Student: The target is the bacterial FAD assembly factor SdhE: MEHDLIVNHLTKLHWACRRGMLELDVLLGNFLKEAYPGLPVEEKKIFVELLECADTDLFAWLLGQEKPAEGKFAKITEAIRCHAQSRVQL

The starting antibody Fv is: VH: EVQLVESGGGLVQPGGSLRLSCAASGFTLSSYYMHWVRQAPGKGLEWVASIRQELGIISYADSVKGRFTISADTSKNTAYLQMNSLRAEDTAVYYCARLELVLIGKSGLTLTIVYWGQGTLVTVSS VL: DIQMTQSPSSLSASVGDRVTITCRASQSISNVLAWYQQKPGKAPKLLIYSASILESGVPSRFSGSRSGTDFTLTISSLQPEDFATYYCQQLFQTPLTFGQGTKVEIK

Co-folded model of the target and the binder:
């Protein structure tokens, strides 16, 4: 009860990843489906906290080229960007 | 290698139904947002519907909501558009298209739609 | 919903002319705008994405720019093969709306 199993959070996470900005929806949705299950628990918790950030911050960090002001988000935002880049055909 | 092939167009009476297919090759369809876009004769392009199968995400244009159903079959690598209660204004060439992220420079990302099918004509006429 | 207002609806120009087509979004869409060329009987062809980036294989005479919610496609020196209809599309959020189109005719 004090922490949910990662599987039990997936439905809530799918909802949280739907931001209404299509670029974010694609990026976060692909990451949630394809990379999130393999994250350490500590990084999964940080991802959940990241999803509480404003869309403008997420856009700047994930699709723009700004680094997060808060150091705790640096690793997870880079992981999300790297996943998207490895998925893209050039 | 990426290919999209629409099929299922034809002549149908008002109030009738038709199912379009978009057969994909060279990629796993269920892992991408797939879109239907239509173009009435002599008119512009209109987005109709989108599906992201693995995420369970579906959206529709207001003009077709409640009448059209988008779906996909992972085992056949095919997206579908079930069109019910067809009207004359639904007469169009229907394209399927794939949405994807691409790189900008070394690390930026943005959306594109590069791959389109050839289109399939739907004519709604008595 | 985001409306894309494209102008002009049609134009005629001579080979070598500079042609400018505009789209205005009804709200901010960031840079998430594409330009397409469509020739009769063919699917649309991507020219420009992210407002200003040329798709691979597209001639450098095509360019795109953004000022706020106003977007411009420019053909710096019109060629005979540029006879086509051009569309903008926003990819910022669903519904993924297109402009009405601009038919370019070569004199």
């Amino acid at each position: 009860m004090e922490h949910d199993l990662i599987v039990n959070h997936l439905t809530k996470l799918h909802w949280a990843c739907r931001r209404g900005m299509l670029e974010l929806d694609v990026l976060l949705g692909n990451f949630l489906k394809e990379a999130y299950p393999g994250l350490p628990v500590e990084e999964k918790k940080i991802f959940v906290e990241l999803l509480e950030c404003a869309d403008t911050d997420l856009f700047a960090w994930l699709l723009g080229q700004e680094k997060p002001a808060e150091g705790k988000f640096a690793k997870i935002t880079e992981a999300i960007r790297c996943h998207a880049q490895s998925r893209v055909q050039l | 290698e990426v290919q999209l092939v629409e099929s299922g167009g034809g002549l149908v009476q008002p109030g009738g139904s038709l199912r379009l297919s978009c057969a994909a090759s060279g990629f796993t369809l269920s892992s991408y947002y797939m879109h239907w876009v239509r173009q009435a004769p002599g008119k512009g392009l209109e987005w109709v519907a989108s599906i992201r199968q693995e995420l369970g995400i579906i959206s529709y244009a207001d003009s077709v909501k409640g009448r059209f159903t988008i779906s996909a079959d992972t085992s056949k690598n095919t997206a579908y558009l079930q069109m019910n209660s067809l009207r004359a204004e639904d007469t169009a060439v229907y394209y399927c298209a794939r949405l994807e992220l691409v790189l900008i420079g070394k690390s930026g990302l943005t959306l594109t739609i590069v791959y389109w099918g050839q289109g399939t004509l739907v004519t709604v006429s008595s | 919903d985001i409306q894309m207002t494209q102008s002009p609806s049609s134009l005629s120009a001579s080979v070598g002319d500079r042609v400018t087509i505009t789209c205005r979004a009804s709200q901010s869409i960031s840079n998430v705008l594409a330009w397409y060329q469509q020739k009769p009987g063919k699917a649309p062809k991507l020219l420009i994405y992210s407002a200003s980036i040329l798709e691979s294989g597209v001639p450098s005479r095509f360019s795109g720019s953004r000022s706020g919610t106003d977007f411009t496609l420019t053909i710096s020196s019109l060629q005979p093969e540029d006879f086509a209809t051009y569309y903008c599309q926003q990819l910022f959020q669903t519904p993924l709306t297109f402009g009405q189109g601009t038919k370019v005719e070569i004199k």

Tutor: Every structure and outcome here is computed by a prediction model, and no binding has been measured.

Student: Numbering each chain sequentially, with H: for heavy, L: for light and no prefix for the target, what comes of L to F at position H:109 and L to W at position L:91?

Tutor: The design ranks far worse than the starting, or parent, sequence. H:L109 rests against A84 and L:L91 grazes L22. The larger rings may not fit, but the new complex is too uncertain to tell.

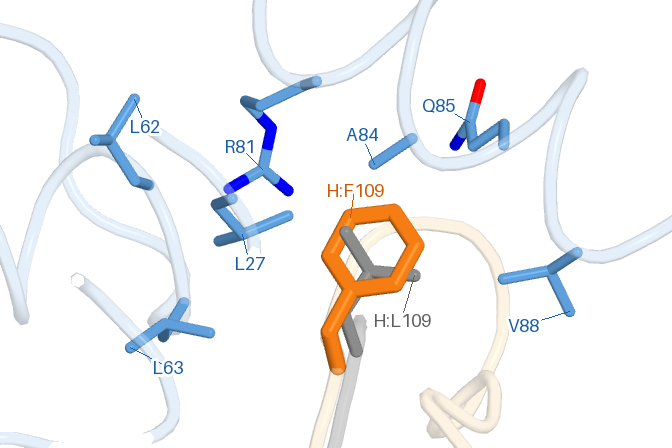
L to F at position H:109 near L63, A84 and Q85, with the old side chain gray, the new orange and target residues blue. Throughout, dashed lines are the polar contacts of just the one model drawn; a bond that most other predictions lack is treated as absent in the text.

Student: What about L to K at position H:99 and V to L at position L:32?

Tutor: A large predicted loss. The original residues meet L22 and E23 respectively; their replacements cannot be placed reliably. Burying a charge beside hydrophobic L22 is a plausible cost.

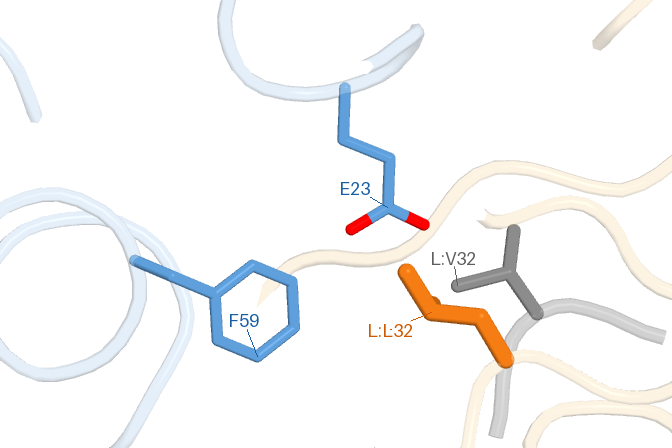
V to L at position L:32, with E23 and F59.

Student: And L to F at position L:91 with L to R at position L:96?

Tutor: It scores far below the parent sequence, with no dependable binding arrangement. Both leucines adjoin L22, which may tolerate neither added bulk nor charge.

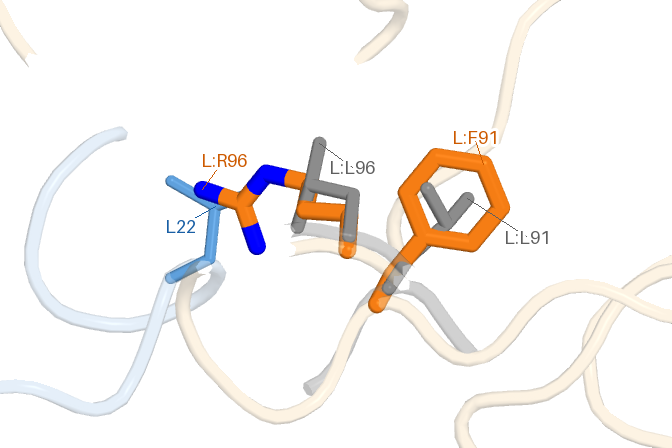
L to F at position L:91 and L to R at position L:96 beside L22, overlaid on the parent's pose.

Student: F to I at position L:92 and L to F at position L:96?

Tutor: This ranks far worse. L:F92 lies against M21 and shares a backbone hydrogen bond with L22, which L:L96 also touches. Reshaping that patch may spoil the fit, though the new contacts are unresolved.

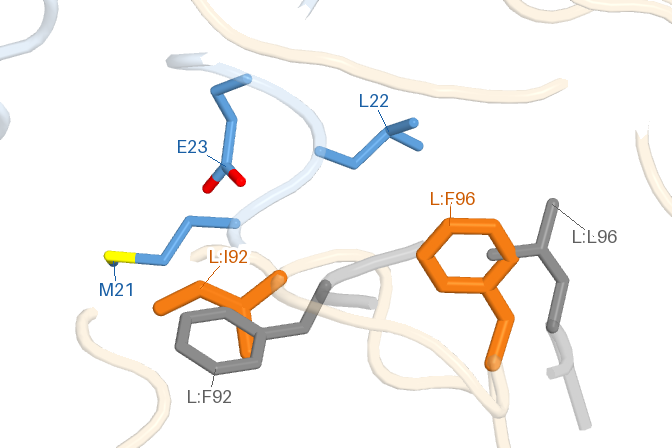
F to I at position L:92 and L to F at position L:96, with M21, L22 and E23.

Student: How about R to Y at position H:52, E to D at position H:54, K to S at position H:106 and Q to I at position L:93?

Tutor: That ranks better and becomes the parent sequence. H:Y52 keeps the hydrogen bond to N30, adds contact with V26 and removes a positive charge near R87. The shorter H:D54 makes a backbone hydrogen bond to K33 and is no longer close to acidic E34. H:S106 gives up a faint contact with Q85, while L:I93 settles against G20. Less charge repulsion probably helps, but no change is isolated.

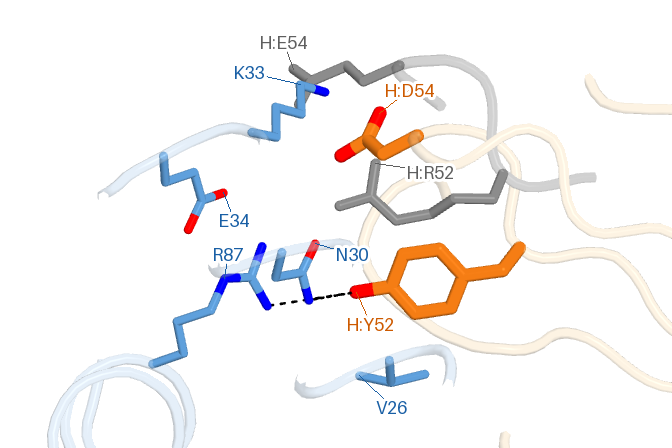
R to Y at position H:52 and E to D at position H:54, with V26, N30, K33, E34 and R87.

Student: E to T at position H:100 and S to N at position L:30?

Tutor: A predicted gain, so both carry forward. Neither residue at H:100 touches the target consistently, and both at L:30 meet F59, so the contacts do not explain it.

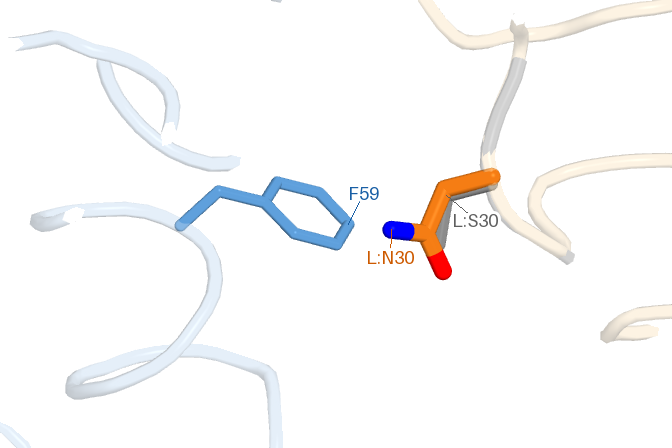
S to N at position L:30, beside F59.

Student: What of Y to R at position H:33, L to F at positions H:55 and H:111, and F to S at position L:92?

Tutor: The design scores far below the parent sequence and has no trustworthy placement. H:Y33, H:L111 and L:F92 surround L22, while H:L55 lies against G29 and N30. Trading two aromatics for polar residues likely strips hydrophobic cover, although any of the four changes could be responsible.

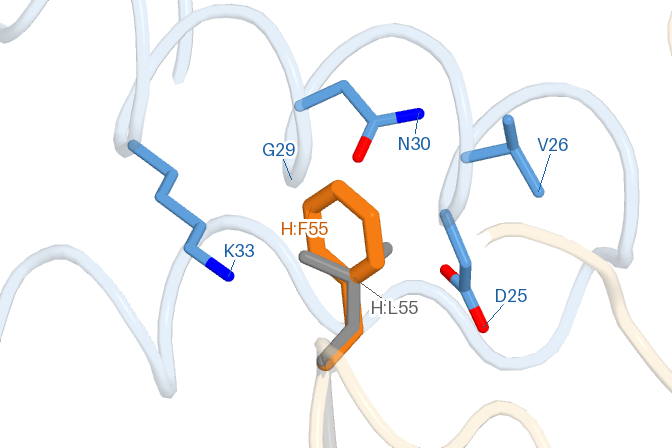
L to F at position H:55, overlaid on the parent's pose near G29, N30 and K33.

Student: L to M at position H:99 and F to L at position L:92?

Tutor: This scores above the parent sequence and replaces it. H:L99 only brushes L22 in the parent, whereas H:M99 sits firmly against it, perhaps because methionine is longer and more flexible. L:L92 retains the contacts with M21 and F59 and the backbone bond to L22. Elsewhere, H:L109 gains a backbone bond with L63. The credit belongs to the pair.

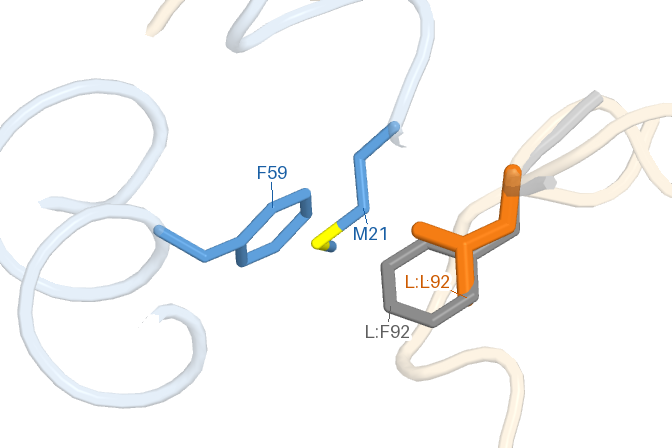
F to L at position L:92, with M21 and F59.

Student: S to N at position H:31, Y to L at position H:52, I to T at position H:58 and L to F at position L:92?

Tutor: It ranks worse. Positions H:31 and L:92 keep their contacts, and H:58 stays off the target. Leucine at H:52, however, cannot make tyrosine's hydrogen bonds to N30 and R87 and hardly reaches V26, making it the likeliest cause.

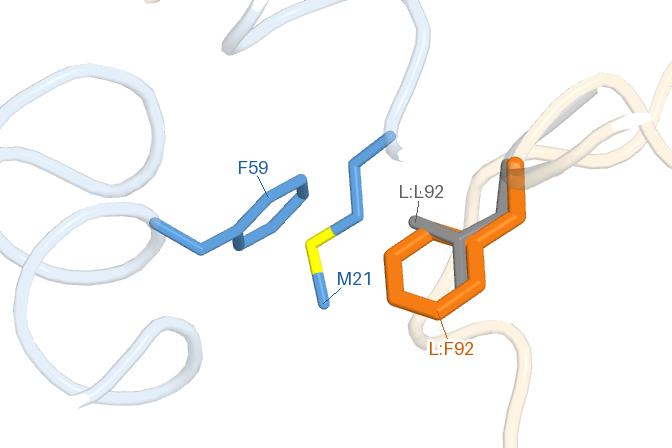
L to F at position L:92, with M21 and F59.

Student: And L to F at position H:55 with S to D at position H:107?

Tutor: The predicted loss is large. H:F55 exchanges contacts with R18 and N30 for H14, and H:Y52 loses its bond to R87. Salt bridges form from H:D107 to R81 and from H:D54 to K33, yet apparently cannot offset the rearrangement.

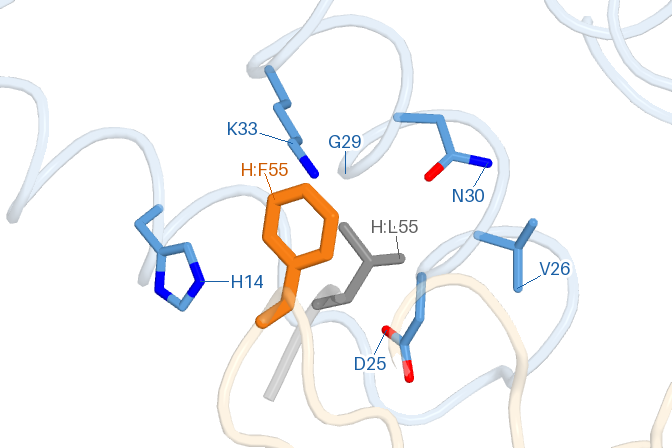
L to F at position H:55, with H14, G29, N30 and K33.

Student: I to A at position H:104 and E to Q at position L:55?

Tutor: It ranks about level, and the parent sequence stays. Alanine drops a marginal contact with Q65, and L:55 has no lasting contact either way. The bonds from H:Y33 to L22 and H:Y52 to R87 also disappear, suggesting that neither is essential.

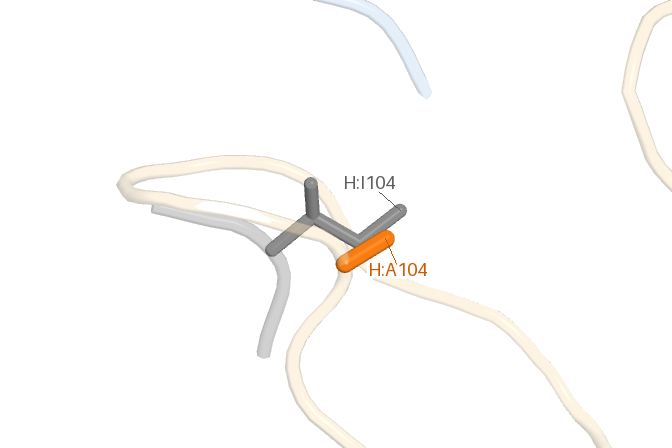
I to A at position H:104, with no target residue near enough to draw.

Student: Y to M at position H:32, L to Y at position H:55, M to W at position H:99 and I to H at position H:104?

Tutor: This design ranks far worse. H:Y55 adds hydrogen bonds to N30, H:W99 still meets L22, and H:M32 and H:H104 stay off the target. But the heavy chain's third binding loop loses contacts with L27, L63 and Q85, possibly displaced by the added bulk.

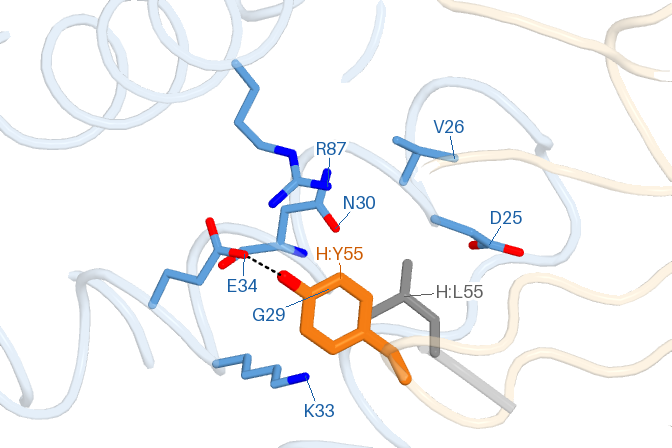
L to Y at position H:55, with G29, N30 and K33.

Student: What about E to Q at position L:55 with L to G at position L:91?

Tutor: The ranking is essentially unchanged, and neither change is kept. L:Q55 remains outside the interface, and glycine, like leucine, just skims L22. The side chain at L:91 seems dispensable.

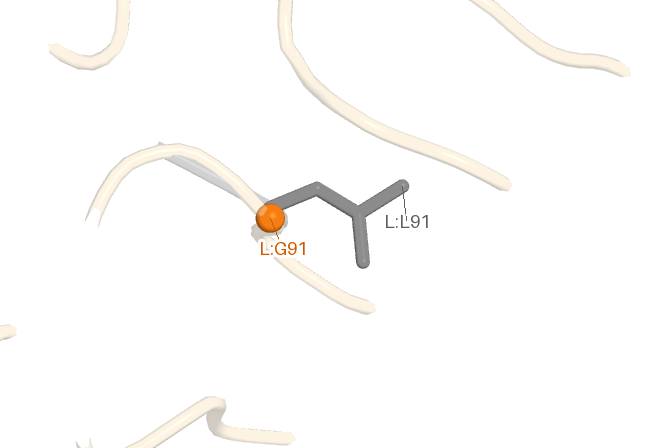
L to G at position L:91, with no target residue close enough to show.

Student: L to Y at position H:55 and L to M at position L:92?

Tutor: That scores far below the parent sequence. H:Y55 leaves N30 and reaches H14 and C17, while L:M92 keeps M21 and the L22 backbone bond but loses F59. Either shift could outweigh the new contacts.

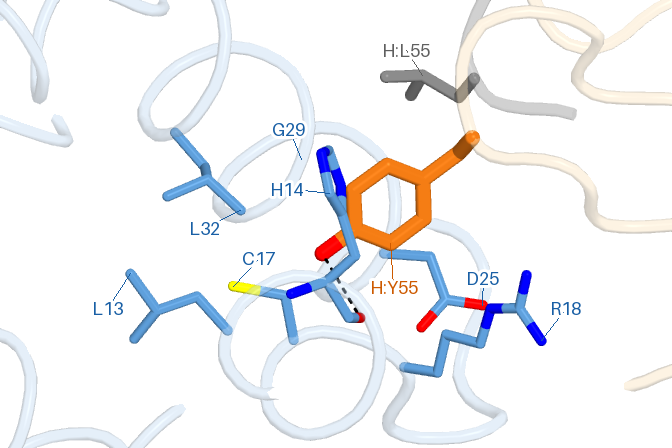
L to Y at position H:55, with H14, C17, R18 and G29.

Student: Q to V at position H:53 and L to G at position L:91?

Tutor: There is no clear gain or loss, so the parent sequence stands. Neither residue at H:53 engages the target, and L:91 still grazes L22. H:Y33 loses its bond to the L22 backbone without evident cost.

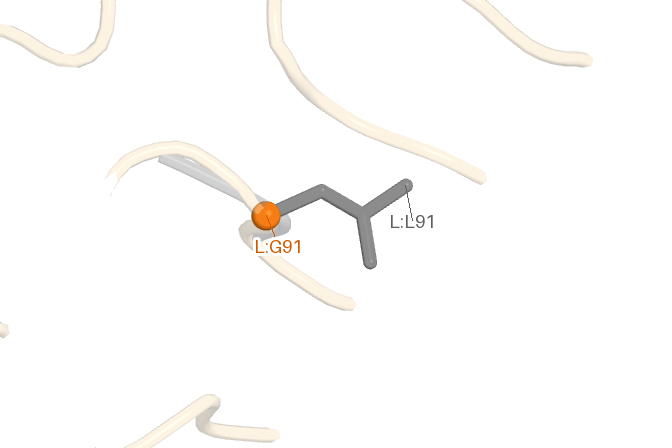
L to G at position L:91, with no target residue within drawing range.

Student: Which design comes out best overall?

Tutor: The one carrying H:Y52, H:D54, H:M99, H:T100, H:S106, L:N30, L:L92 and L:I93. It ranks far better than the start and has a confidently predicted interface: VH: EVQLVESGGGLVQPGGSLRLSCAASGFTLSSYYMHWVRQAPGKGLEWVASIYQDLGIISYADSVKGRFTISADTSKNTAYLQMNSLRAEDTAVYYCARMTLVLIGSSGLTLTIVYWGQGTLVTVSS VL: DIQMTQSPSSLSASVGDRVTITCRASQSINNVLAWYQQKPGKAPKLLIYSASILESGVPSRFSGSRSGTDFTLTISSLQPEDFATYYCQQLLITPLTFGQGTKVEIK

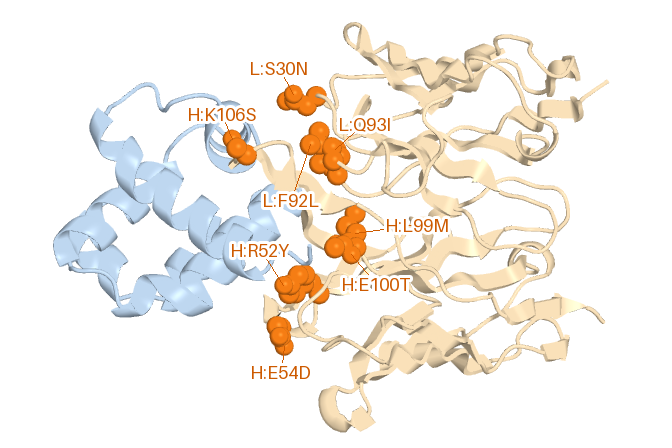
The whole final complex, with the target pale blue, the binder pale orange and side chains that differ from the start as orange spheres.

Student: So what does this target want from a binder?

Tutor: The predictions favor uncharged, close-fitting side chains around L22: tyrosine at H:33, methionine at H:99 and leucines at H:111 and L:96. Leucine at L:92 covers M21 and F59, and H:T110 hydrogen bonds to E23. Leucines at H:101, H:103 and H:109 cover the patch around A84, Q85 and V88. Near N30, tyrosine at H:52 with aspartate at H:54 supplies hydrogen bonds while keeping like charges apart.

They disfavor positive charge beside L22 and aromatic rings at H:55, L:91 or L:96, although each of those appears only alongside other changes. Extra hydrogen bonds or salt bridges are no guarantee of a predicted gain when the existing fit is disturbed.